The target is a tail assembly chaperone protein.

Target sequence: MKEMMKELKVGNKVYPICFNLNVMEIIQEKYGTLQNWMNSIDKKTKNKNGETSEPDVTALKFGFAEMINEAIDIQNEKNEIKQEPVTLKQVGRIITEIGFTEMTGILTNTINESTQSVEKN

Starting binder: SDEEIRRRLDELYEEYMRLVREMERQPPASPWRTNFFYFMIHFRIIEELRALLRQAEGNPELRERIRRVMREFNAIWQFFNDRHLAGVRAARAQ

Predicted complex (target, then binder):
Amino acid sequence: MKEMMKELKVGNKVYPICFNLNVMEIIQEKYGTLQNWMNSIDKKTKNKNGETSEPDVTALKFGFAEMINEAIDIQNEKNEIKQEPVTLKQVGRIITEIGFTEMTGILTNTINESTQSVEKN
Amino acid sequence: SDEEIRRRLDELYEEYMRLVREMERQPPASPWRTNFFYFMIHFRIIEELRALLRQAEGNPELRERIRRVMREFNAIWQFFNDRHLAGVRAARAQ
Repeated sequence: MKEMMKELKVGNKVYPICFNLNVMEIIQEKYGTLQNWMNSIDKKTKNKNGETSEPDVTALKFGFAEMINEAIDIQNEKNEIKQEPVTLKQVGRIITEIGFTEMTGILTNTINESTQSVEKN
Repeated sequence: SDEEIRRRLDELYEEYMRLVREMERQPPASPWRTNFFYFMIHFRIIEELRALLRQAEGNPELRERIRRVMREFNAIWQFFNDRHLAGVRAARAQ
């Protein structure tokens, strides 16, 4: 069984990223459902203008880190190498460098490709 | 009942096509919240289709119709999200 694994290029660095049942389980443990986690990212924290334009950074960093670290674990096992997991601070720096717009596009793309069912005949 | 499943499937299909029309009006690189909001709608509709698939146990033809709709929606989402990412990356190259 092949994992849907993509590469995220950030300057000169490349980070693997995937979304699988291990990532889903960790998100479900913290947020209950994937939908709840996504609602937390798009949580409207009102200011004097009534809405905010930035995502909930804590929720975004949590899911993104789990997706990268699961992919690192898979690569380490497959290629017999030892890449260290990313920390939440490192994820924050990654998101800062690529920006929220590209970041959320990568997140949604990875989730969508991974959660599609392959129907057996 | 199979009639209720078909009616709900039609409703979800119409809702998704409204989403598609909205996505078509957006520039290739929409703001993060717009793209993420569209994904949340897409994801919910896919989950509802999965629930319909479970309810259609024992009706292979209806189950296959539901699966085809799911594949169609996932392909449509993939097209728009690929366009979004390409647009964001092109803007950064300038």

Every structure here is a computed model, and every binding outcome is a prediction rather than a measurement.

What happens when the starting binder, our first baseline, takes R33P/V88M? Predicted binding is reduced. In binder helix 2, R33 forms a salt bridge with target D42 and a hydrogen bond to the backbone of E54, and proline makes neither. In helix 3, M88 keeps target T101 but loses E102. Either change could be responsible.

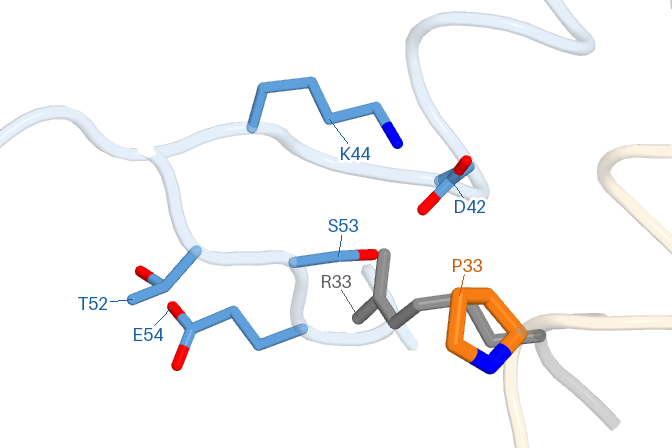
R33P near target D42, T52 and E54, with the old side chain gray, the new one orange and target residues blue. The close-ups each come from a single predicted structure, whose polar contacts are dashed; the description keeps to bonds found in a majority of the models.

How does N74D/R92Q fare in helix 3? It comes out behind in the prediction. Binder position 74 still rests against target Q116, but glutamine at 92 gives up packing against target I98 and trades a salt bridge with E102 for a hydrogen bond. Losing that charge pair plausibly matters.

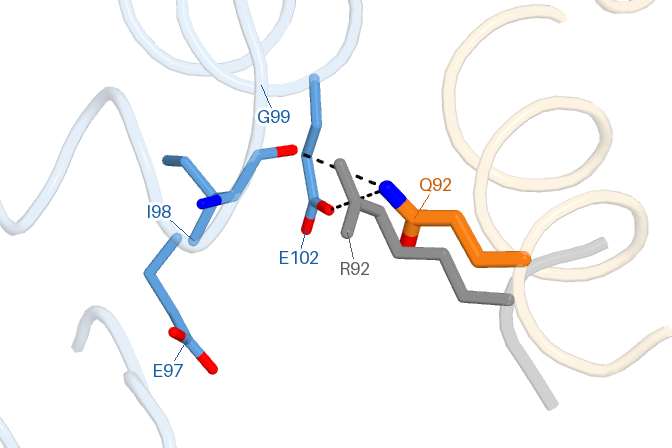
R92Q beside target I98 and E102.

What about F37I/F39D in helix 2? The pair is expected to hurt greatly, and no reliable complex emerges. Binder F37 only grazes the target, whereas F39 lies against target M38, T108, I111 and N112. Placing a charge on that partly hydrophobic surface is the likelier problem.

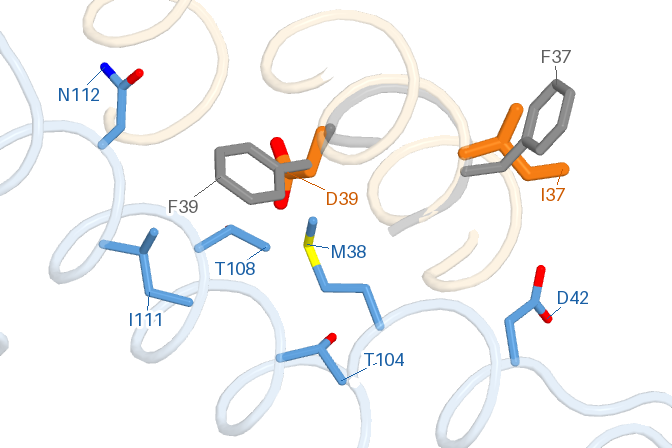
F37I/F39D laid onto the baseline's pose, near target M38, T108 and I111.

Where does W32K/R92I lead? Predicted affinity decreases sharply, leaving the binder's placement uncertain. In the baseline, binder W32 spans target E54, P55, F100, T101 and T104. A slender, charged lysine probably cannot cover that patch, and isoleucine at 92 cannot form the salt bridge with target E102.

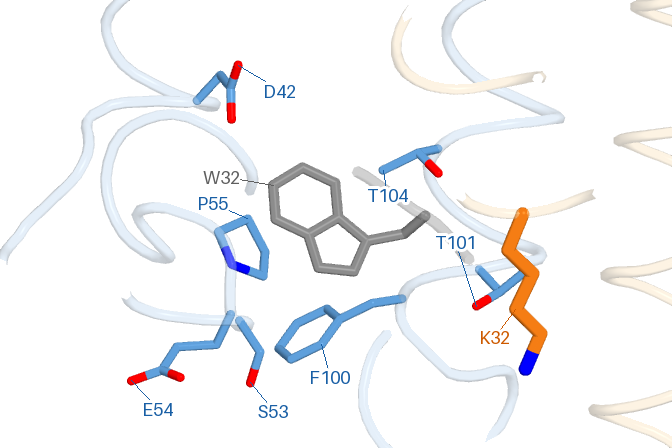
W32K laid onto the baseline's pose, among target P55, F100 and T104.

What follows from W32A/F39N/M40H/F43L? This variant is predicted to bind far worse and has no dependable docked structure. Besides the tryptophan, it replaces three helix 2 side chains gathered around target M38. Smaller or more polar residues likely strip away much of the hydrophobic contact, though their separate effects are unknown.

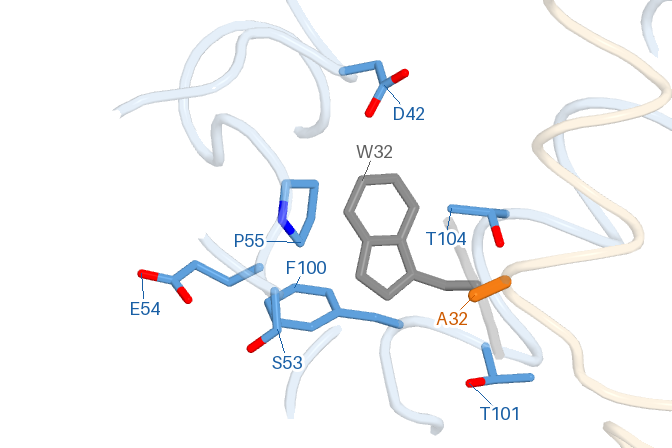
W32A overlaid on the baseline's pose, near target E54, P55 and F100.

How about W77E/Q78L in helix 3? Predicted binding is greatly reduced, with no trustworthy arrangement to inspect. Binder W77 ordinarily leans on target N112, and Q78 hydrogen-bonds to target N109. Leucine's side chain cannot make that bond, and glutamate may sit poorly near target E113.

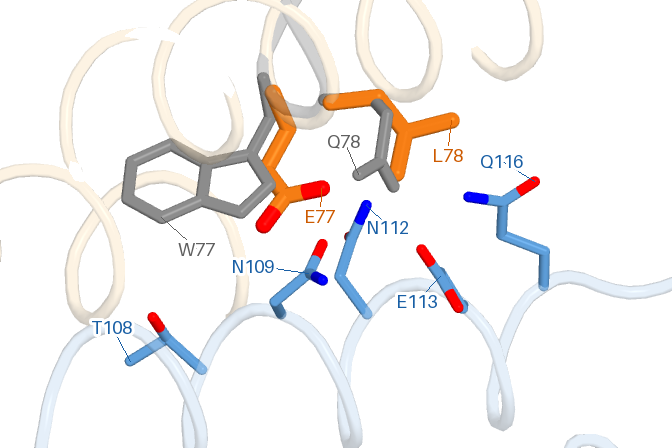
W77E/Q78L overlaid on the baseline's pose, facing target N109, N112 and E113.

What does N74M/N81T/D82T/V88P do to the same helix? It comes out far behind in the prediction, and its contacts cannot be assigned. In the baseline, these positions meet target Q116, G105, T101 and E102, and brush N109. Proline tends to disrupt helices, making V88P one suspect among four.

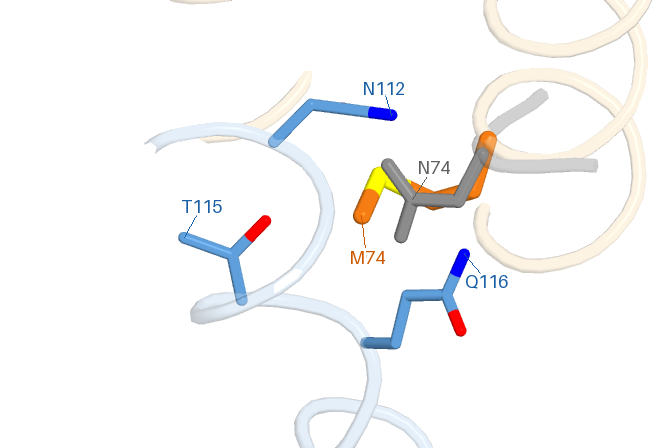
N74M near target N112, T115 and Q116.

Which way does H42N/R50M go? It is expected to hurt badly, and the model cannot place the binder securely. In helix 2, binder H42 hydrogen-bonds to target N112, while R50 hardly reaches target T115. Asparagine may be too short for that bond, but these few contacts do not explain so large a drop.

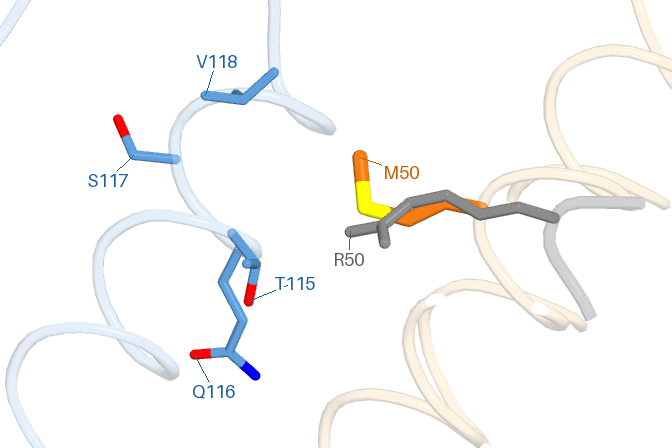
R50M near target T115 and Q116.

And P31R/L85K? Predicted affinity decreases steeply, again without a reliable complex. Binder P31 sits in a loop skimming target T101, and L85 in helix 3 covers target E102 and G105. Losing proline may loosen the loop, while lysine may suit the surface over glycine poorly.

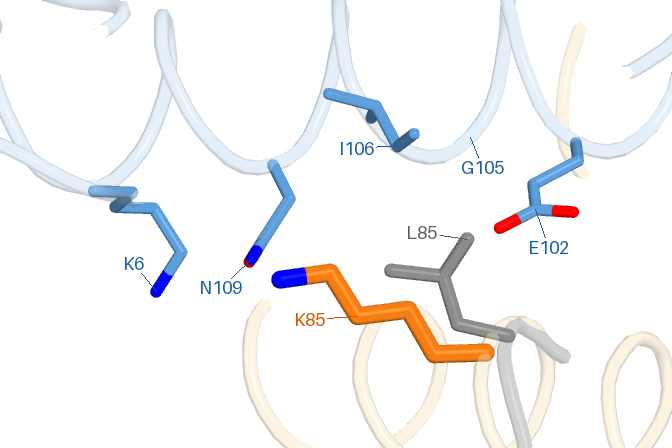
L85K laid onto the baseline's pose, near target E102, G105 and I106.

What should we expect from R33N/R67H/W77S/N81S? Predicted binding is essentially unchanged, so the starting design remains the baseline. Binder position 33 loses its salt bridge to target D42, and H67 just grazes target N121. The new serines hydrogen-bond to target N112 and N109, while binder H42 and Q78 lose their bonds to those residues. Gains and losses may cancel.

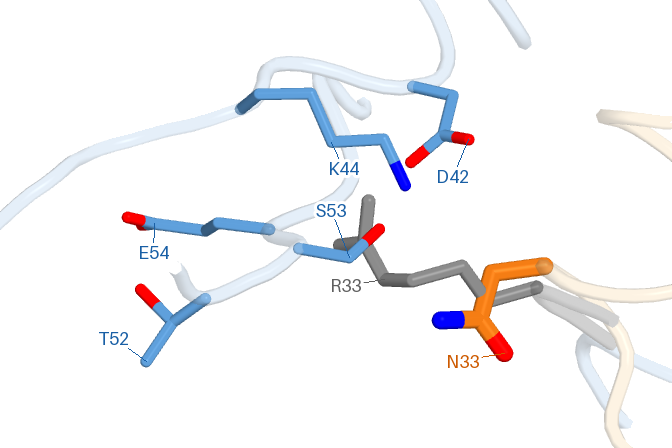
R33N beside target D42, S53 and E54.

What does N74S/H84W bring to helix 3? Predicted binding is improved, and this becomes the baseline. Binder S74 adds hydrogen bonds to target N112 and T115. W84 exchanges histidine's bond to the target T101 backbone for packing over T101 and G105, where glycine's lack of a side chain plausibly leaves room for a broad ring. Either change could supply the gain.

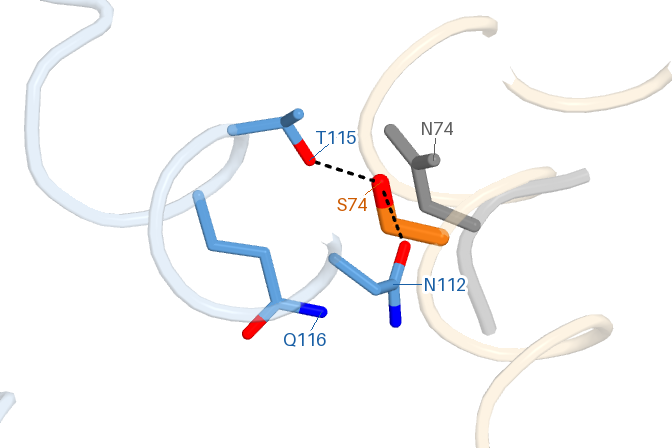
N74S beside target N112, T115 and Q116.

From there, how does R33F/E47Q/Q78E/N81S perform? It is predicted to bind far worse, with no convincing placement. Phenylalanine cannot reproduce binder R33's polar contacts with target D42 and the adjoining loop, and E78 may repel target E113. Binder E47 has no steady contact to lose, and N81S has already appeared in a neutral round.

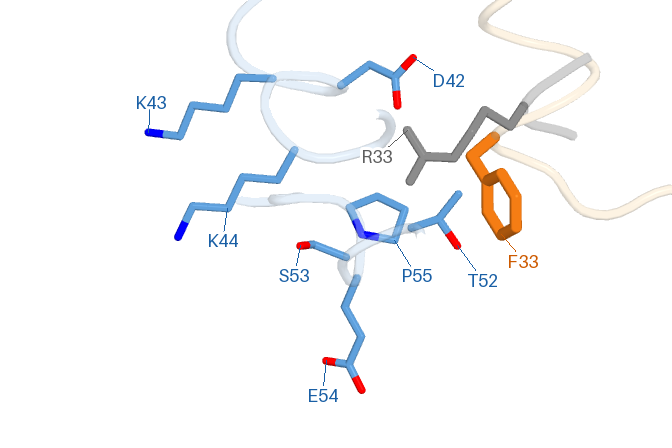
R33F near target D42, K44, T52 and E54.

Suppose we take R33E/N35M/L53P/S74T instead? Predicted affinity decreases greatly. Binder E33 reverses the charge facing target D42 and loses the salt bridge, while T74 loses serine's side-chain hydrogen bonds. Binder positions 35 and 53 give up only faint contacts, but proline could distort helix 2.

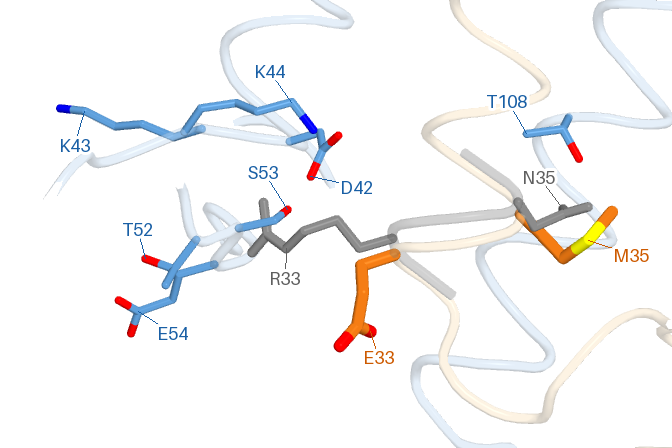
R33E/N35M with target D42, S53 and T108.

What is the effect of A75K/W77Y? The pair comes out ahead in the prediction and is carried forward. Binder Y77 keeps tryptophan's packing against target T108 and N112 and adds a hydrogen bond to T108. K75, like alanine before it, merely brushes target Q116. Tyrosine seems the likelier contributor, although the round does not isolate it.

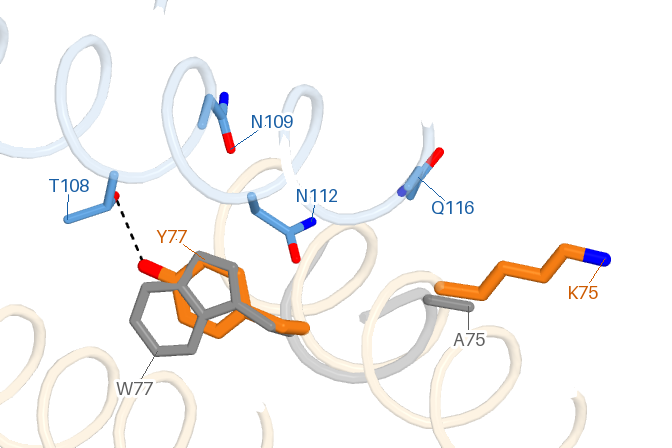
A75K/W77Y facing target T108, N112 and Q116.

How does Y38M/M40K/S74N/N81S compare? Predicted affinity increases, and all four changes enter the baseline. Binder K40 still lies against target M38, but adds a hydrogen bond to N39 and takes over the D42 salt bridge from binder R33. Lysine's hydrocarbon stem and charged tip seem well matched to this mixed patch, though it cannot be credited alone. Binder N74 and S81 keep only some of their predecessors' hydrogen bonds, and binder position 38 stays out of steady contact.

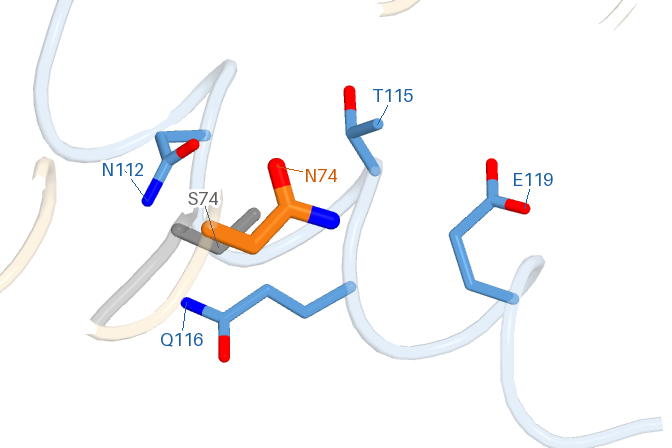
S74N near target N112 and Q116.

What comes of W32F/L85M? Predicted binding is sharply reduced. The smaller ring at binder position 32 loses target E54, F100 and T101, along with a hydrogen bond to the S53 backbone. M85 shifts from target I106 and N109 toward E102. Similar chemistry apparently does not substitute for shape.

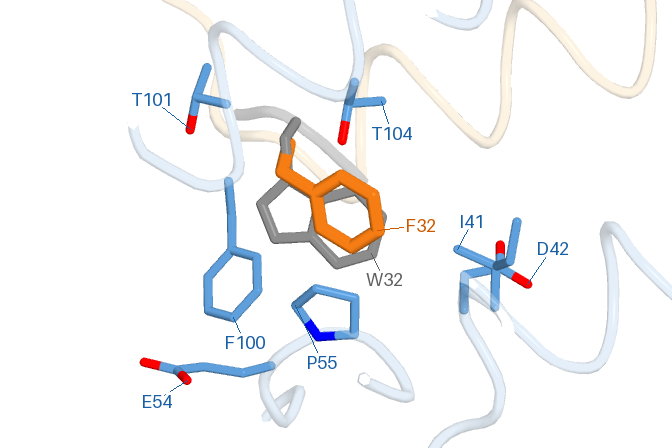
W32F among target I41, P55, F100 and T101.

What about F36Y/K40R/F43Y/Y77F? The set is expected to hurt severely and yields no reliable complex. It adds hydroxyls where binder F36 and F43 meet hydrophobic target residues, including L34, M38 and I41, and removes the hydroxyl that bonds to target T108. That mismatch may be the cause, or the bulkier arginine may fit poorly.

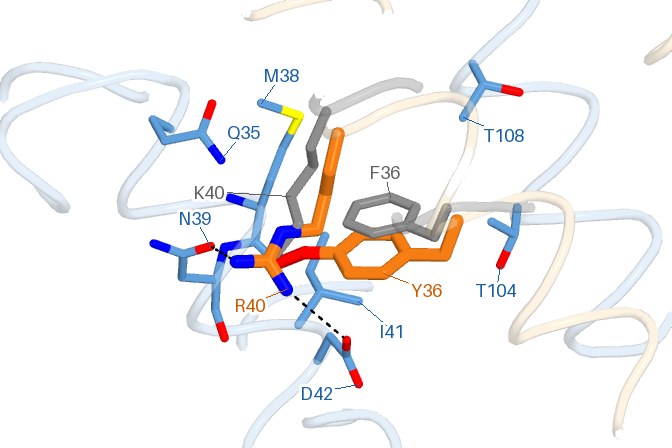
F36Y/K40R near target M38, N39, I41 and D42.

Where does F36L/W84Y land? It falls far behind in the prediction. Binder L36 keeps target M38, I41 and D42 but no longer reaches T108, and binder F43 loses target I111. Y84 keeps its packing and gains a bond to the target T101 backbone, so weaker packing along helix 2 is the more apparent explanation.

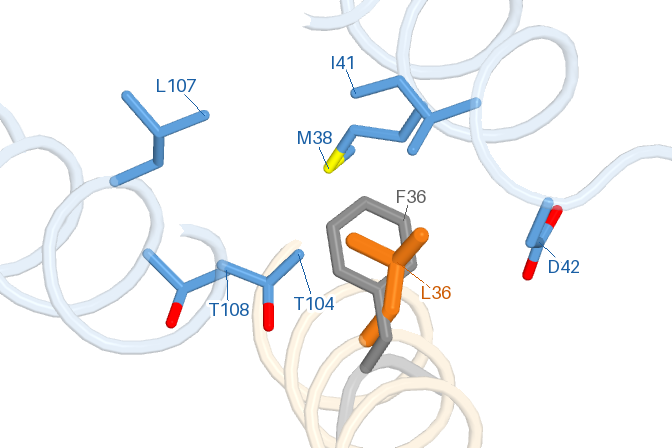
F36L among target M38, I41 and T108.

How does the binder respond to Q78M/L85F? It is predicted to bind much worse, and the baseline stands. Binder Q78 hydrogen-bonds to target N109, N112, E113 and Q116, a network that methionine loses. F85 reaches target T101 but leaves I106 and N109. Both changes may contribute.

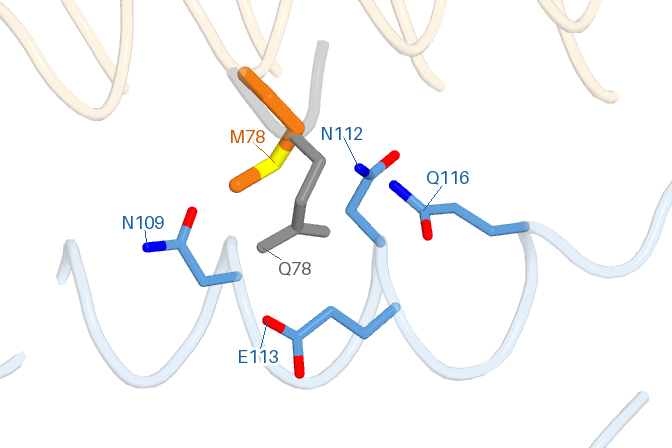
Q78M facing target N109, N112, E113 and Q116.

The best design overall carries Y38M/M40K/A75K/W77Y/N81S/H84W, with position 74 back to asparagine. It is predicted to bind far better than the start, and its interface is modeled with confidence.

Final binder: SDEEIRRRLDELYEEYMRLVREMERQPPASPWRTNFFMFKIHFRIIEELRALLRQAEGNPELRERIRRVMREFNKIYQFFSDRWLAGVRAARAQ

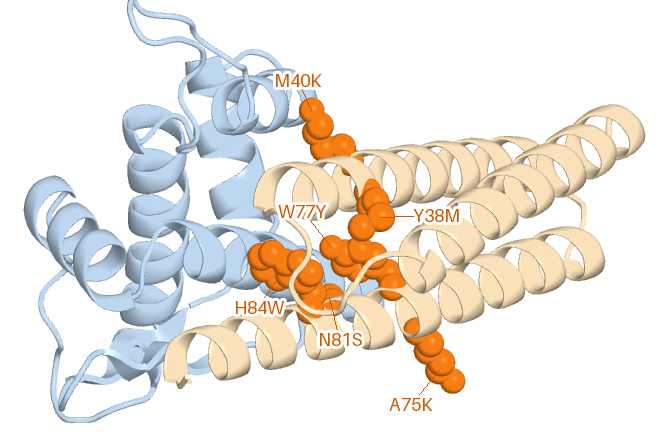
The final complex, with the target pale blue, the binder pale orange and side chains that differ from the start as orange spheres.

So what does this target want? On binder helix 2, the predictions favor tryptophan at 32 against target P55 and F100, and phenylalanines at 36, 39 and 43 around target M38. Beside this hydrophobic core, they favor lysine at 40 for target D42 and arginine at 33 for the neighboring loop backbone, with histidine retained at 42 for target N112.

On binder helix 3, they favor tryptophan at 84 and leucine at 85 over target G105. Hydrogen-bonding side chains, notably Y77 and Q78, suit the target's polar stretch from T108 to Q116, and a positive charge suits target E102.

The predictions argue against shrinking the core aromatics or making them polar, placing acids near target D42 or E113, and putting proline in the helices. Because the changes always come in groups, these preferences remain inferences about individual positions.